Designing an antibody against competence protein ComE

This site on ComE, a competence protein from Betaproteobacteria, poses a problem of mixed charge. A helix rich in arginine and lysine runs into three consecutive acidic residues, with a polar loop nearby and little hydrophobic surface. An antibody has to meet both kinds of charge while replacing the water these groups normally hold.

Target sequence: MFKLSWLRRTLIGLSCWVICAAASALDINQANEAELDSLKGMGPALSRHVLKARAEEDFKSWADLLQRVSGMGPGKAKQFSAQGLTVNGQTFPEAREPKHHGQQRP

Starting antibody Fv: VH: QVQLVQSGAEVKKPGASVKVSCKAFGYTDTFYYIHWVRQAPGQGLEWVGWILPYDGDTNYAQKFQGRVTMTRDTSISTAYMELSRLRSDDTAVYYCARRLSGSSHRFIWGQGTMVTVSS VL: DIQMTQSPSSVSASVGDRVTIACRASESVDDWLNWYQQRPGKAPQLLIYAADNLESGVPSRFSGSGSGTDFTLTINSLQPEDFATYYCQQLRGVKWTFGGGTKLEIK

The two are predicted to dock like this:
């Protein structure tokens, strides 16, 4: 059919390269409005909420970001982290139940 | 990073107003507070207030309530501080300052603007 | 508003001396405290940020310590260029308060 054998070898190498490049970091505490708006799923309303909250204090963690910014849920956090968004250099952790009823709080 | 450049020295008479500008270069995002600080000759540093250029929200130190007005023009990345009903004890160097991106504790300062109020 | 009390208001010292300057906040500011050095006729320069971090280019003879309400700037082995006025600044939240300053003079 096609000459896909050489294309497949090239694409495998390029795919690894592209995946690595797609994970390039953008930190929430350093991002400007345009950089945030470039993230898929980041609408202008959400980016402005993020930036207004950051104006008062940098975000300490993903948990802090989610707590202070309405509209930033775990689903969106995972989505943005996969696009290279970080909080203080950290990717979004897969959330596990940090406590149950009656457990010590951090 | 960001650089802040302020307007030149001003000489005013008592009862007049003065408007000092602070222009941001480089990283000019509107979601950073622009703080204003003054220092009278031989005196300490005194916080005047802040403006958030994004929405124009302000907060003024109580001492300056009713005499200070902070505004901005986001199209030219410039914040303004206007002080009215000037008195001789308003003679000071006026500084603007903005937080550095990626830091909660570090600020970049403008070069200062000398305002002299004399009869 | 958070009040900042800085002491002493002045100190006389000789080159080579160790000097300690104190700053006390009326309520906890955690580590939200900066120190500035101002030489005569010059603008203030950031010296220490977040209580104990030296700004780039600041000599290691300067150190900061403390958290909460009580903070200290220490200068070990004073040099001629260290004779200046020093200010603390609290920046917890969006309102700022400065200490009254400490003038360090040559004995």
């Amino acid at each position: 059919m096609f000459k896909l054998s050489w294309l497949r070898r090239t694409l495998i190498g390029l795919s690894c390269w592209v995946i690595c490049a797609a994970a390039s970091a953008l930190d929430i505490n350093q991002a400007n409005e345009a950089e945030l708006d470039s993230l898929k799923g980041m609408g202008p309303a959400l980016s402005r909420h993020v930036l207004k909250a950051r104006a008062e204090e940098d975000f300490k963690s993903w948990a802090d970001l989610l707590q202070r910014v309405s509209g930033m849920g775990p689903g969106k956090a995972k989505q943005f982290s996969a696009q290279g968004l970080t909080v203080n250099g950290q990717t979004f952790p897969e959330a596990r139940e940090p406590k149950h009823h009656g457990q010590q709080r951090p | 990073q960001v650089q802040l450049v302020q307007s030149g020295a001003e000489v005013k008479k008592p009862g007049a107003s003065v408007k000092v500008s602070c222009k941001a270069f480089g990283y000019t995002d509107t979601f950073y507070y622009i703080h204003w600080v003054r220092q009278a000759p031989g005196q300490g540093l005194e916080w005047v207030g802040w403006i958030l250029p994004y929405d124009g929200d302000t907060n003024y130190a109580q001492k300056f309530q009713g005499r200070v007005t902070m505004t901005r023009d986001t199209s030219i990345s410039t914040a303004y501080m206007e002080l009215s009903r000037l008195r001789s004890d308003d003679t000071a160097v006026y500084y603007c300052a903005r937080r550095l991106s990626g830091s909660s504790h570090r600020f970049i300062w403008g070069q200062g603007t000398m305002v002299t109020v004399s009869s | 508003d958070i009040q900042m009390t800085q002491s002493p208001s002045s100190v006389s010292a000789s080159v080579g001396d160790r000097v300690t300057i104190a700053c006390r906040a009326s309520e906890s500011v955690d580590d939200w405290l900066n120190w500035y050095q101002q030489r005569p006729g010059k603008a203030p320069q950031l010296l220490i940020y977040a209580a104990d971090n030296l700004e780039s280019g600041v000599p290691s003879r300067f150190s900061g310590s403390g958290s909460g309400t009580d903070f200290t700037l220490t200068i070990n082995s004073l040099q001629p260029e260290d004779f200046a006025t020093y200010y603390c600044q609290q920046l917890r939240g969006v309102k700022w308060t400065f200490g009254g300053g400490t003038k360090l003079e040559i004995k």

All structures and binding effects here are computed rather than measured, so they may be mistaken. H: and L: mark the antibody's heavy and light chains, and unprefixed residues belong to the target. Numbering is sequential along each chain, not by an antibody scheme. Each mutant is made from, and compared with, the baseline: the best design so far.

1. Q: L:Trp32 rests against Glu57, while L:Val94 has no steady contact. Would L:Trp32Lys + L:Val94Asn be worth keeping? A: Yes, predicted binding improves, and this becomes the baseline. L:Lys32 forms a salt bridge with Glu57, though it sits near the like-charged Lys60. L:Asn94 hydrogen-bonds to the Glu56 backbone, and H:Tyr33 gains a bond to Glu56. Polar partners plausibly suit this acidic stretch, but neither mutation can be credited alone.

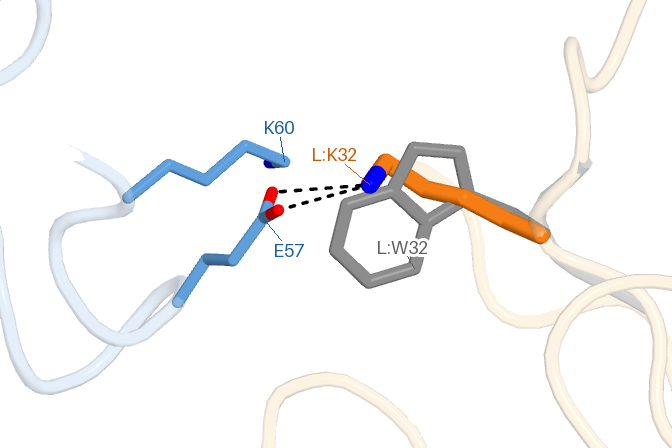
L:Trp32Lys beside Glu57 and Lys60, with the old side chain gray, the new one orange and target residues blue. Dashes in these pictures mark polar contacts in a single prediction; the text counts only contacts that most of the models share.

2. Q: H:Tyr32 grazes Asn29 and Arg54, and L:Asn94 bonds to the Glu56 backbone. What is the expected outcome of H:Tyr32Arg + L:Asn94Thr? A: Probably diminished binding, so the baseline stays. H:Arg32 brings positive charge close to Arg54, L:Thr94 merely leans on Glu56, and H:Tyr33 loses its bond there. Both repulsion and lost hydrogen bonds could contribute.

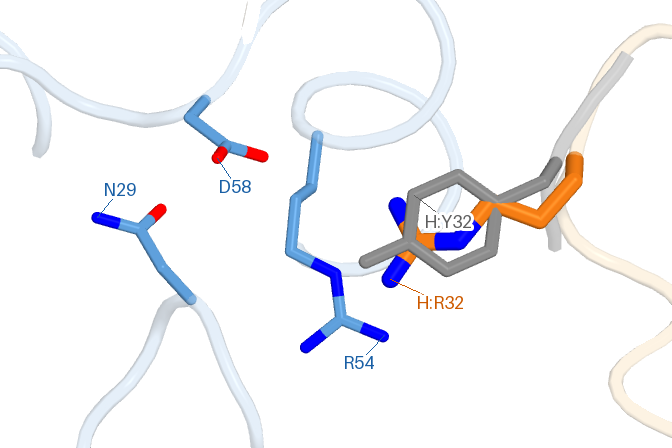
H:Tyr32Arg with Asn29, Arg54 and Asp58.

3. Q: H:Asp29 lightly touches Ala31, Asn32 and Arg54, while H:Leu100 has no lasting contact. Does H:Asp29Pro + H:Leu100Val impair binding? A: Yes, predicted binding is severely impaired, and the pair is dropped. No reliable pose emerges, so contacts cannot explain it. Proline restricts the backbone and might distort the first heavy-chain loop.

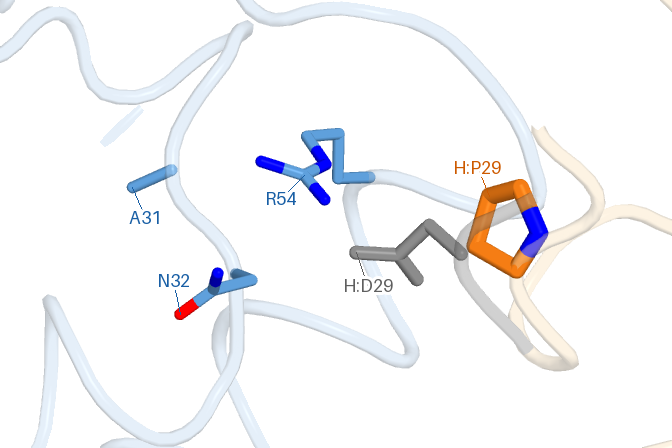
H:Asp29Pro with Ala31, Asn32 and Arg54.

4. Q: H:Tyr33 lies against Ala55 and Glu56, bonding to the latter, and H:Tyr54 both packs against and bonds to Arg48. What is H:Tyr33Val + H:Tyr54Leu likely to do to binding? A: Likely diminish it greatly, so the baseline holds. The mutant cannot be placed with confidence. Losing two rings and their hydroxyls may remove too much support, though either mutation could dominate.

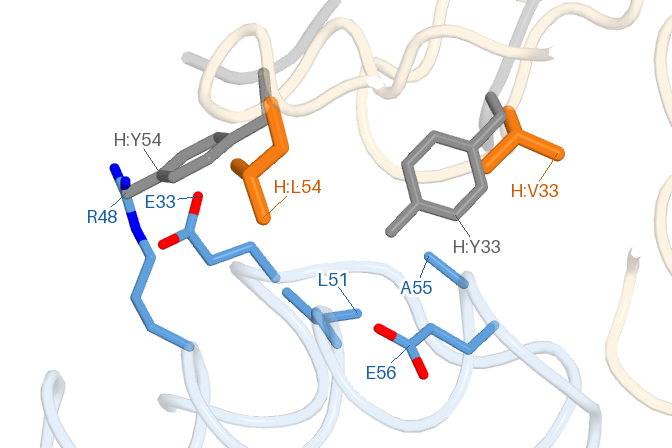
H:Tyr33Val + H:Tyr54Leu with Glu33, Arg48, Leu51, Ala55 and Glu56.

5. Q: H:Tyr32 brushes Asn29 and Arg54, and the H:Ser103 backbone bonds to Asp58. Would H:Tyr32Ala + H:Ser103Ile be worth adopting? A: No, predicted binding declines. H:Ala32 makes no steady contact, and H:Ile103 trades the Asp58 bond for a faint touch on Gln30. H:Tyr27 also loses its bond to the Gln30 backbone. The thinner hydrogen-bond network may be responsible.

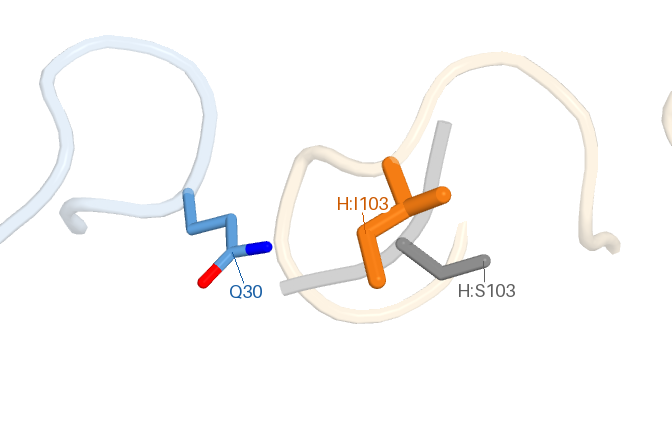
H:Ser103Ile beside Gln30.

6. Q: H:Asp29 skims Ala31, Asn32 and Arg54, while H:Gly102 skims Asn29, Gln30 and Asp58. What should we expect from H:Asp29Phe + H:Gly102Tyr? A: Probably much weaker binding, and both are discarded. There is no trustworthy pose to inspect. One possibility is that a ring cannot fit where glycine approaches the target.

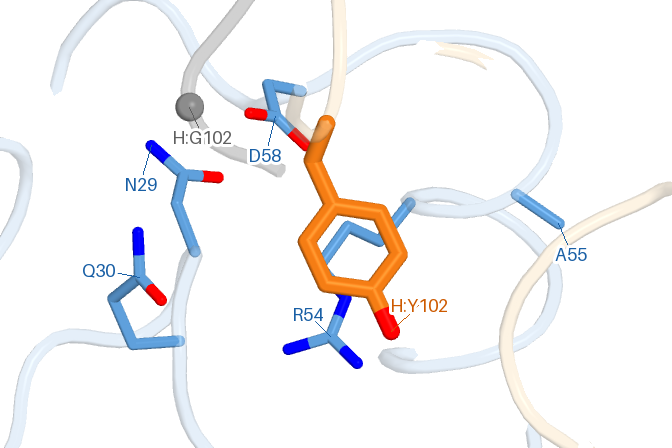
H:Gly102Tyr laid onto the baseline pose, with Asn29, Gln30, Arg54, Ala55 and Asp58.

7. Q: H:Tyr54 rests on and bonds to Arg48, and L:Asn94 bonds to the Glu56 backbone. Does H:Tyr54Trp + L:Asn94His impair binding? A: Yes, heavily in the prediction, so the baseline remains. Both replacements are bulkier and could disturb those bonds, but without a dependable pose the cause stays open.

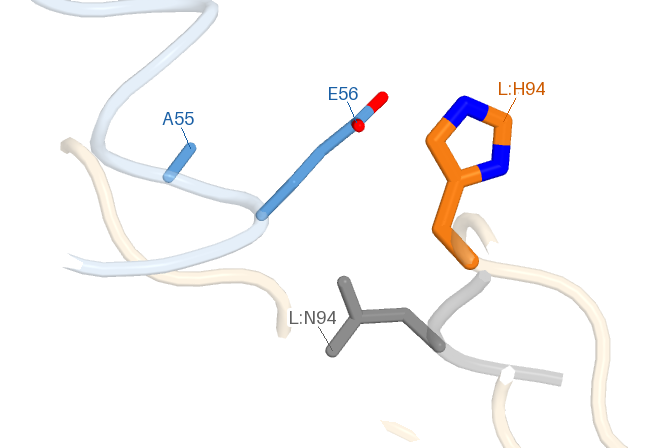
L:Asn94His with Ala55 and Glu56.

8. Q: H:Ser101 just reaches Asn29 and Gln30, while L:Lys32 pairs with Glu57 near Lys60. What is H:Ser101Val + L:Lys32His likely to do to binding? A: Enhance it greatly, by prediction, making this the new baseline. H:Val101 packs against Gln30. L:His32 only grazes Glu57, giving up both the salt bridge and the like-charge encounter, and H:Tyr27 loses its Gln30 backbone bond. Better packing, less repulsion or both may outweigh the lost bonds.

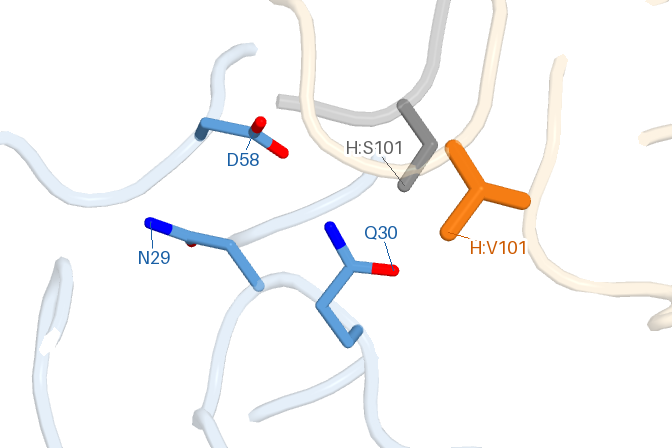
H:Ser101Val with Asn29, Gln30 and Asp58.

9. Q: H:Tyr32 lightly contacts Asn29 and Arg54, and H:Ser103 bonds to Asp58 through its backbone. Would H:Tyr32Trp + H:Ser103Asp be worth keeping? A: No, modelled binding declines. H:Trp32 settles against Arg54 and H:Asp103 retains the backbone bond, so the contacts show no obvious loss. Placing a carboxylate near Asp58 may carry a cost.

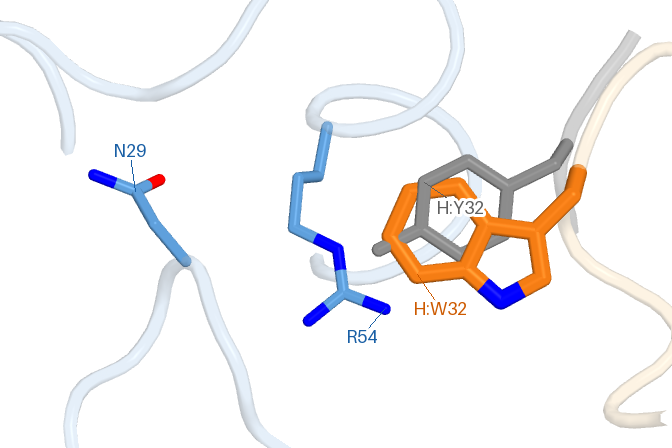
H:Tyr32Trp with Asn29 and Arg54.

10. Q: H:Gly102 bonds to Asn29, backbone to backbone, while L:Gly93 has no steady partner. What is the expected outcome of H:Gly102Ser + L:Gly93Ala? A: Probably diminished binding, and neither is kept. H:Ser102 bonds to Gln30 and the Asn29 backbone, and L:Ala93 brushes Glu56. These added contacts do not explain the decline; perhaps one loop needs glycine's conformational freedom.

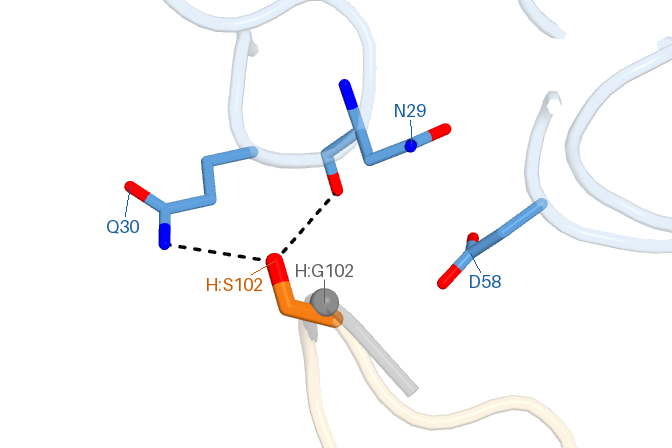
H:Gly102Ser with Asn29, Gln30 and Asp58.

11. Q: H:Tyr33 covers Ala55 and Glu56 and bonds to the latter, while L:His32 grazes Glu57. Does H:Tyr33Pro + L:His32Arg impair binding? A: Yes, computed binding falls sharply, so the baseline stands. H:Pro33 keeps only Ala55, and L:Arg32 finds no stable partner. H:Arg99 loses its bond to Arg54, as H:Ser103 and H:Ser104 do theirs to Asp58. H:Leu52 gains packing on Ala55, and H:Asp57 pairs with Lys52 while nearing the like-charged Glu56. These gains apparently cannot replace the lost bonds.

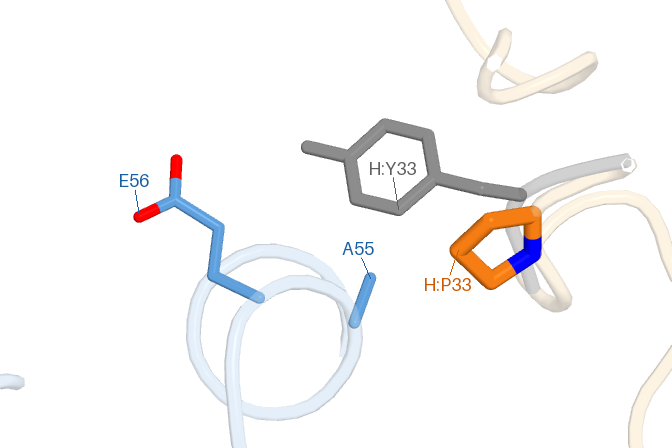
H:Tyr33Pro with Ala55 and Glu56.

12. Q: H:Val101 sits against Gln30, and L:Asn94 bonds to both the backbone and side chain of Glu56. What is H:Val101Ser + L:Asn94Leu likely to do to binding? A: A steep drop is predicted, and the mutant is set aside. H:Ser101 scarcely reaches Asn29 and Gln30, and L:Leu94 touches Glu56 without bonding. The bonds from H:Tyr33 to Glu56 and H:Ser104 to Asp58 also disappear. Looser packing and lost polar contacts may both matter.

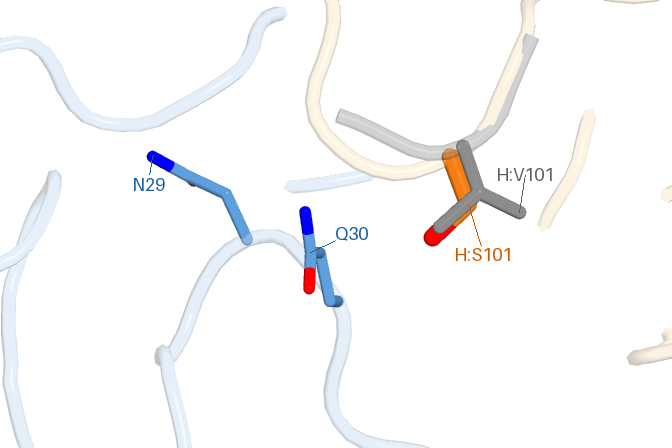
H:Val101Ser with Asn29 and Gln30.

13. Q: H:Tyr54 leans on Arg48, and H:Gly102 shares a backbone bond with Asn29. Would H:Tyr54Phe + H:Gly102Leu be worth adopting? A: No, predicted binding declines drastically, with no convincing pose. Every replacement of H:Gly102 has accompanied a decline, suggesting a need for its small size or flexibility, although none was tested alone.

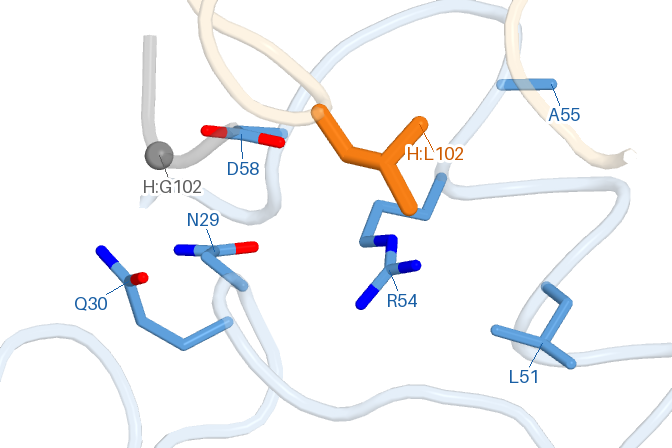
H:Gly102Leu laid onto the baseline pose, with Asn29, Gln30, Leu51, Arg54, Ala55 and Asp58.

14. Q: H:Tyr32 skims Asn29 and Arg54, and H:Leu52 packs against Lys52. What outcome is expected for H:Tyr32Phe + H:Leu52Ile? A: Probably much weaker binding, leaving the baseline in place. H:Phe32 only brushes Arg54, while H:Ile52 leaves Lys52 and hardly reaches Ala55. Isoleucine's earlier branching or the missing tyrosine hydroxyl could matter, conservative as both mutations look.

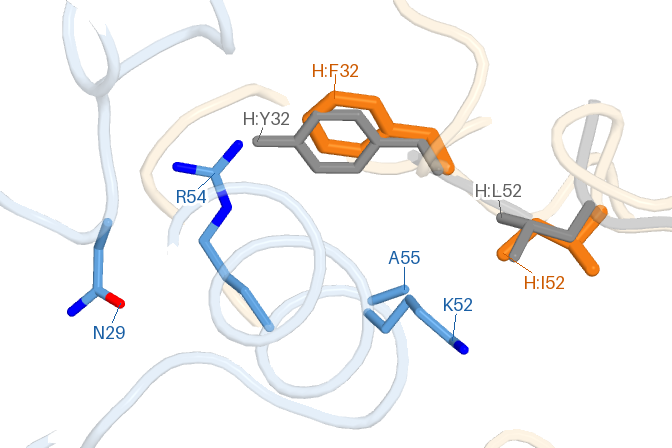
H:Tyr32Phe + H:Leu52Ile with Asn29, Lys52, Arg54 and Ala55.

15. Q: H:Tyr27 now has no steady contact, while H:Arg99 bonds to the Arg54 backbone and forms a salt bridge with Asp58. Does H:Tyr27Asp + H:Arg99Ile impair binding? A: Yes, a large loss is predicted, and the pair is rejected. Neither new residue engages the target, and H:Tyr33 and H:Ser104 lose their bonds to Glu56 and Asp58, respectively. The arginine plausibly anchors this network, though its effect is not isolated.

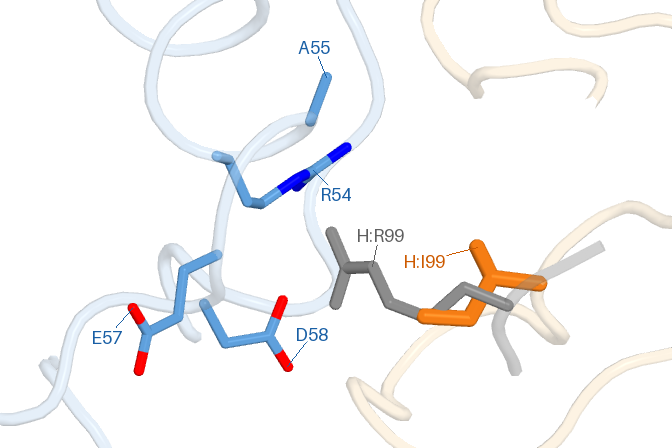
H:Arg99Ile with Arg54, Ala55, Glu57 and Asp58.

16. Q: H:Tyr27 lacks a steady partner, and L:Asn94 holds Glu56 by backbone and side chain. What is H:Tyr27Ala + L:Asn94Arg likely to do to binding? A: Likely nothing much, so the baseline is retained. H:Ala27 remains unengaged, while L:Arg94 lies along Glu56 and forms a salt bridge with it. That pairing may compensate for asparagine's hydrogen bonds.

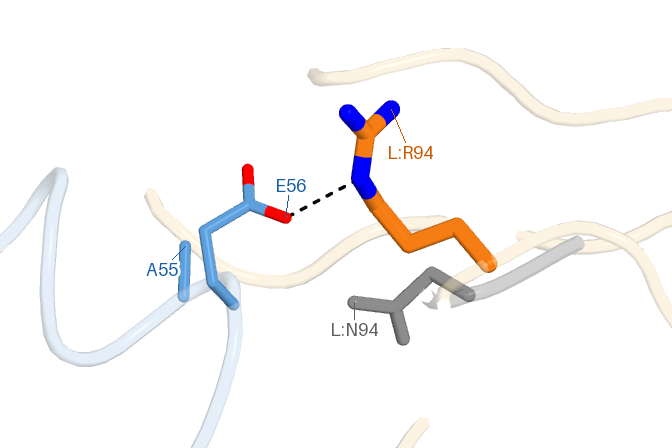
L:Asn94Arg with Ala55 and Glu56.

17. Q: H:Leu52 rests on Lys52, and L:Asn94 bonds to Glu56. Would H:Leu52Gln + L:Asn94Tyr be worth keeping? A: No, predicted binding declines steeply. The antibody shifts, with H:Gln52 grazing Ala63, L:Tyr94 lying against Gln67 and H:Tyr33 losing its Glu56 bond. The new pair seems a poor fit for the original pose.

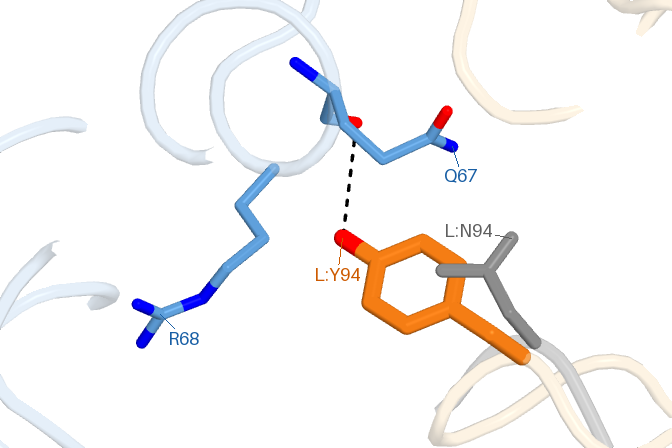
L:Asn94Tyr with Gln67 and Arg68, the baseline laid onto the mutant's pose.

18. Q: H:Phe31 packs against Arg48, Leu51 and Lys52, and H:Tyr54 against Arg48. What is the expected outcome of H:Phe31Ser + H:Tyr54Leu? A: Probably improved binding, and this becomes the baseline. H:Ser31 keeps the Leu51 contact and hydrogen-bonds to Arg54, while H:Leu54 spans Arg48 and Leu51. H:Leu52 gains packing on Ala55, and H:Asp57 a salt bridge with Lys52. Smaller side chains may let the helix settle closer. H:Tyr54Leu also appears in mutant 4, which points suspicion there toward H:Tyr33Val, although the backgrounds differ.

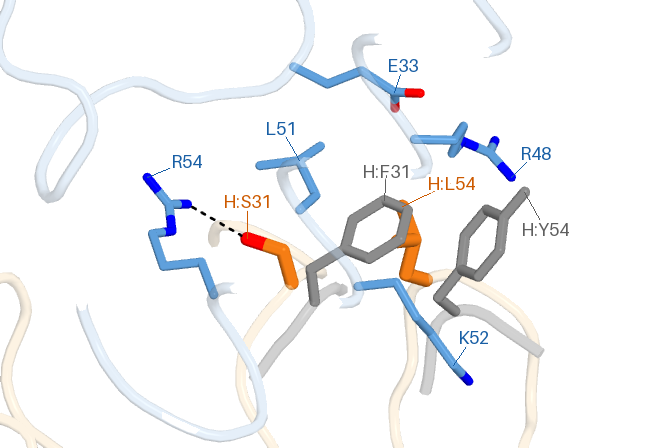
H:Phe31Ser + H:Tyr54Leu with Glu33, Arg48, Leu51, Lys52 and Arg54.

Mutant 18 is the best design overall, carrying H:Phe31Ser + H:Tyr54Leu + H:Ser101Val + L:Trp32His + L:Val94Asn. It is predicted to bind far better than the start, with a confidently modelled interface.

Final sequence: VH: QVQLVQSGAEVKKPGASVKVSCKAFGYTDTSYYIHWVRQAPGQGLEWVGWILPLDGDTNYAQKFQGRVTMTRDTSISTAYMELSRLRSDDTAVYYCARRLVGSSHRFIWGQGTMVTVSS VL: DIQMTQSPSSVSASVGDRVTIACRASESVDDHLNWYQQRPGKAPQLLIYAADNLESGVPSRFSGSGSGTDFTLTINSLQPEDFATYYCQQLRGNKWTFGGGTKLEIK

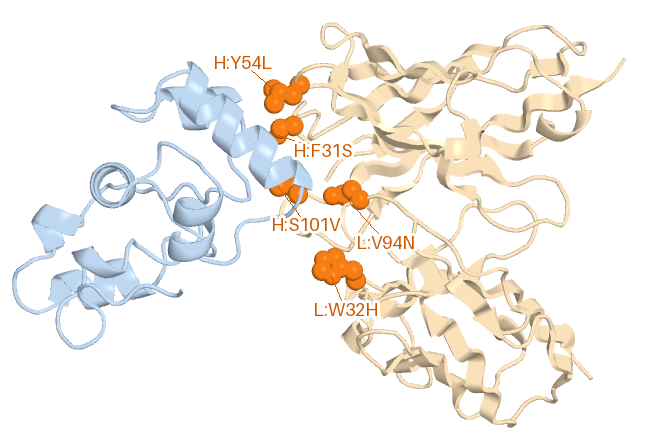
The final complex, with the target pale blue, the antibody pale orange and side chains that differ from the start as orange spheres.

So what does ComE want? At the acidic stretch, the predictions favor a polar network. H:Arg99 pairs with Asp58, supported by hydrogen bonds from H:Ser103 and H:Ser104, while H:Tyr33 and L:Asn94 hold Glu56. Arginine also appears tolerated at L:94.

Along the basic helix, they favor compact packing and complementary charge: leucines at H:52 and H:54 against Ala55, Arg48 and Leu51, hydroxyl-bearing H:Ser31 and H:Tyr32 bonding to Arg54, and aspartates at H:55 and H:57 meeting Lys52. At the polar loop, they favor a small hydrophobic valine at H:101 against Gln30, followed by glycine at H:102.

Because mutations come in pairs, the warnings are tentative. The predictions argue against replacing H:Tyr32, H:Tyr33, H:Leu52, H:Arg99 or H:Ser103, against proline or phenylalanine at H:29, against adding a side chain at H:102, and against residues at L:94 that give up polar contact with Glu56.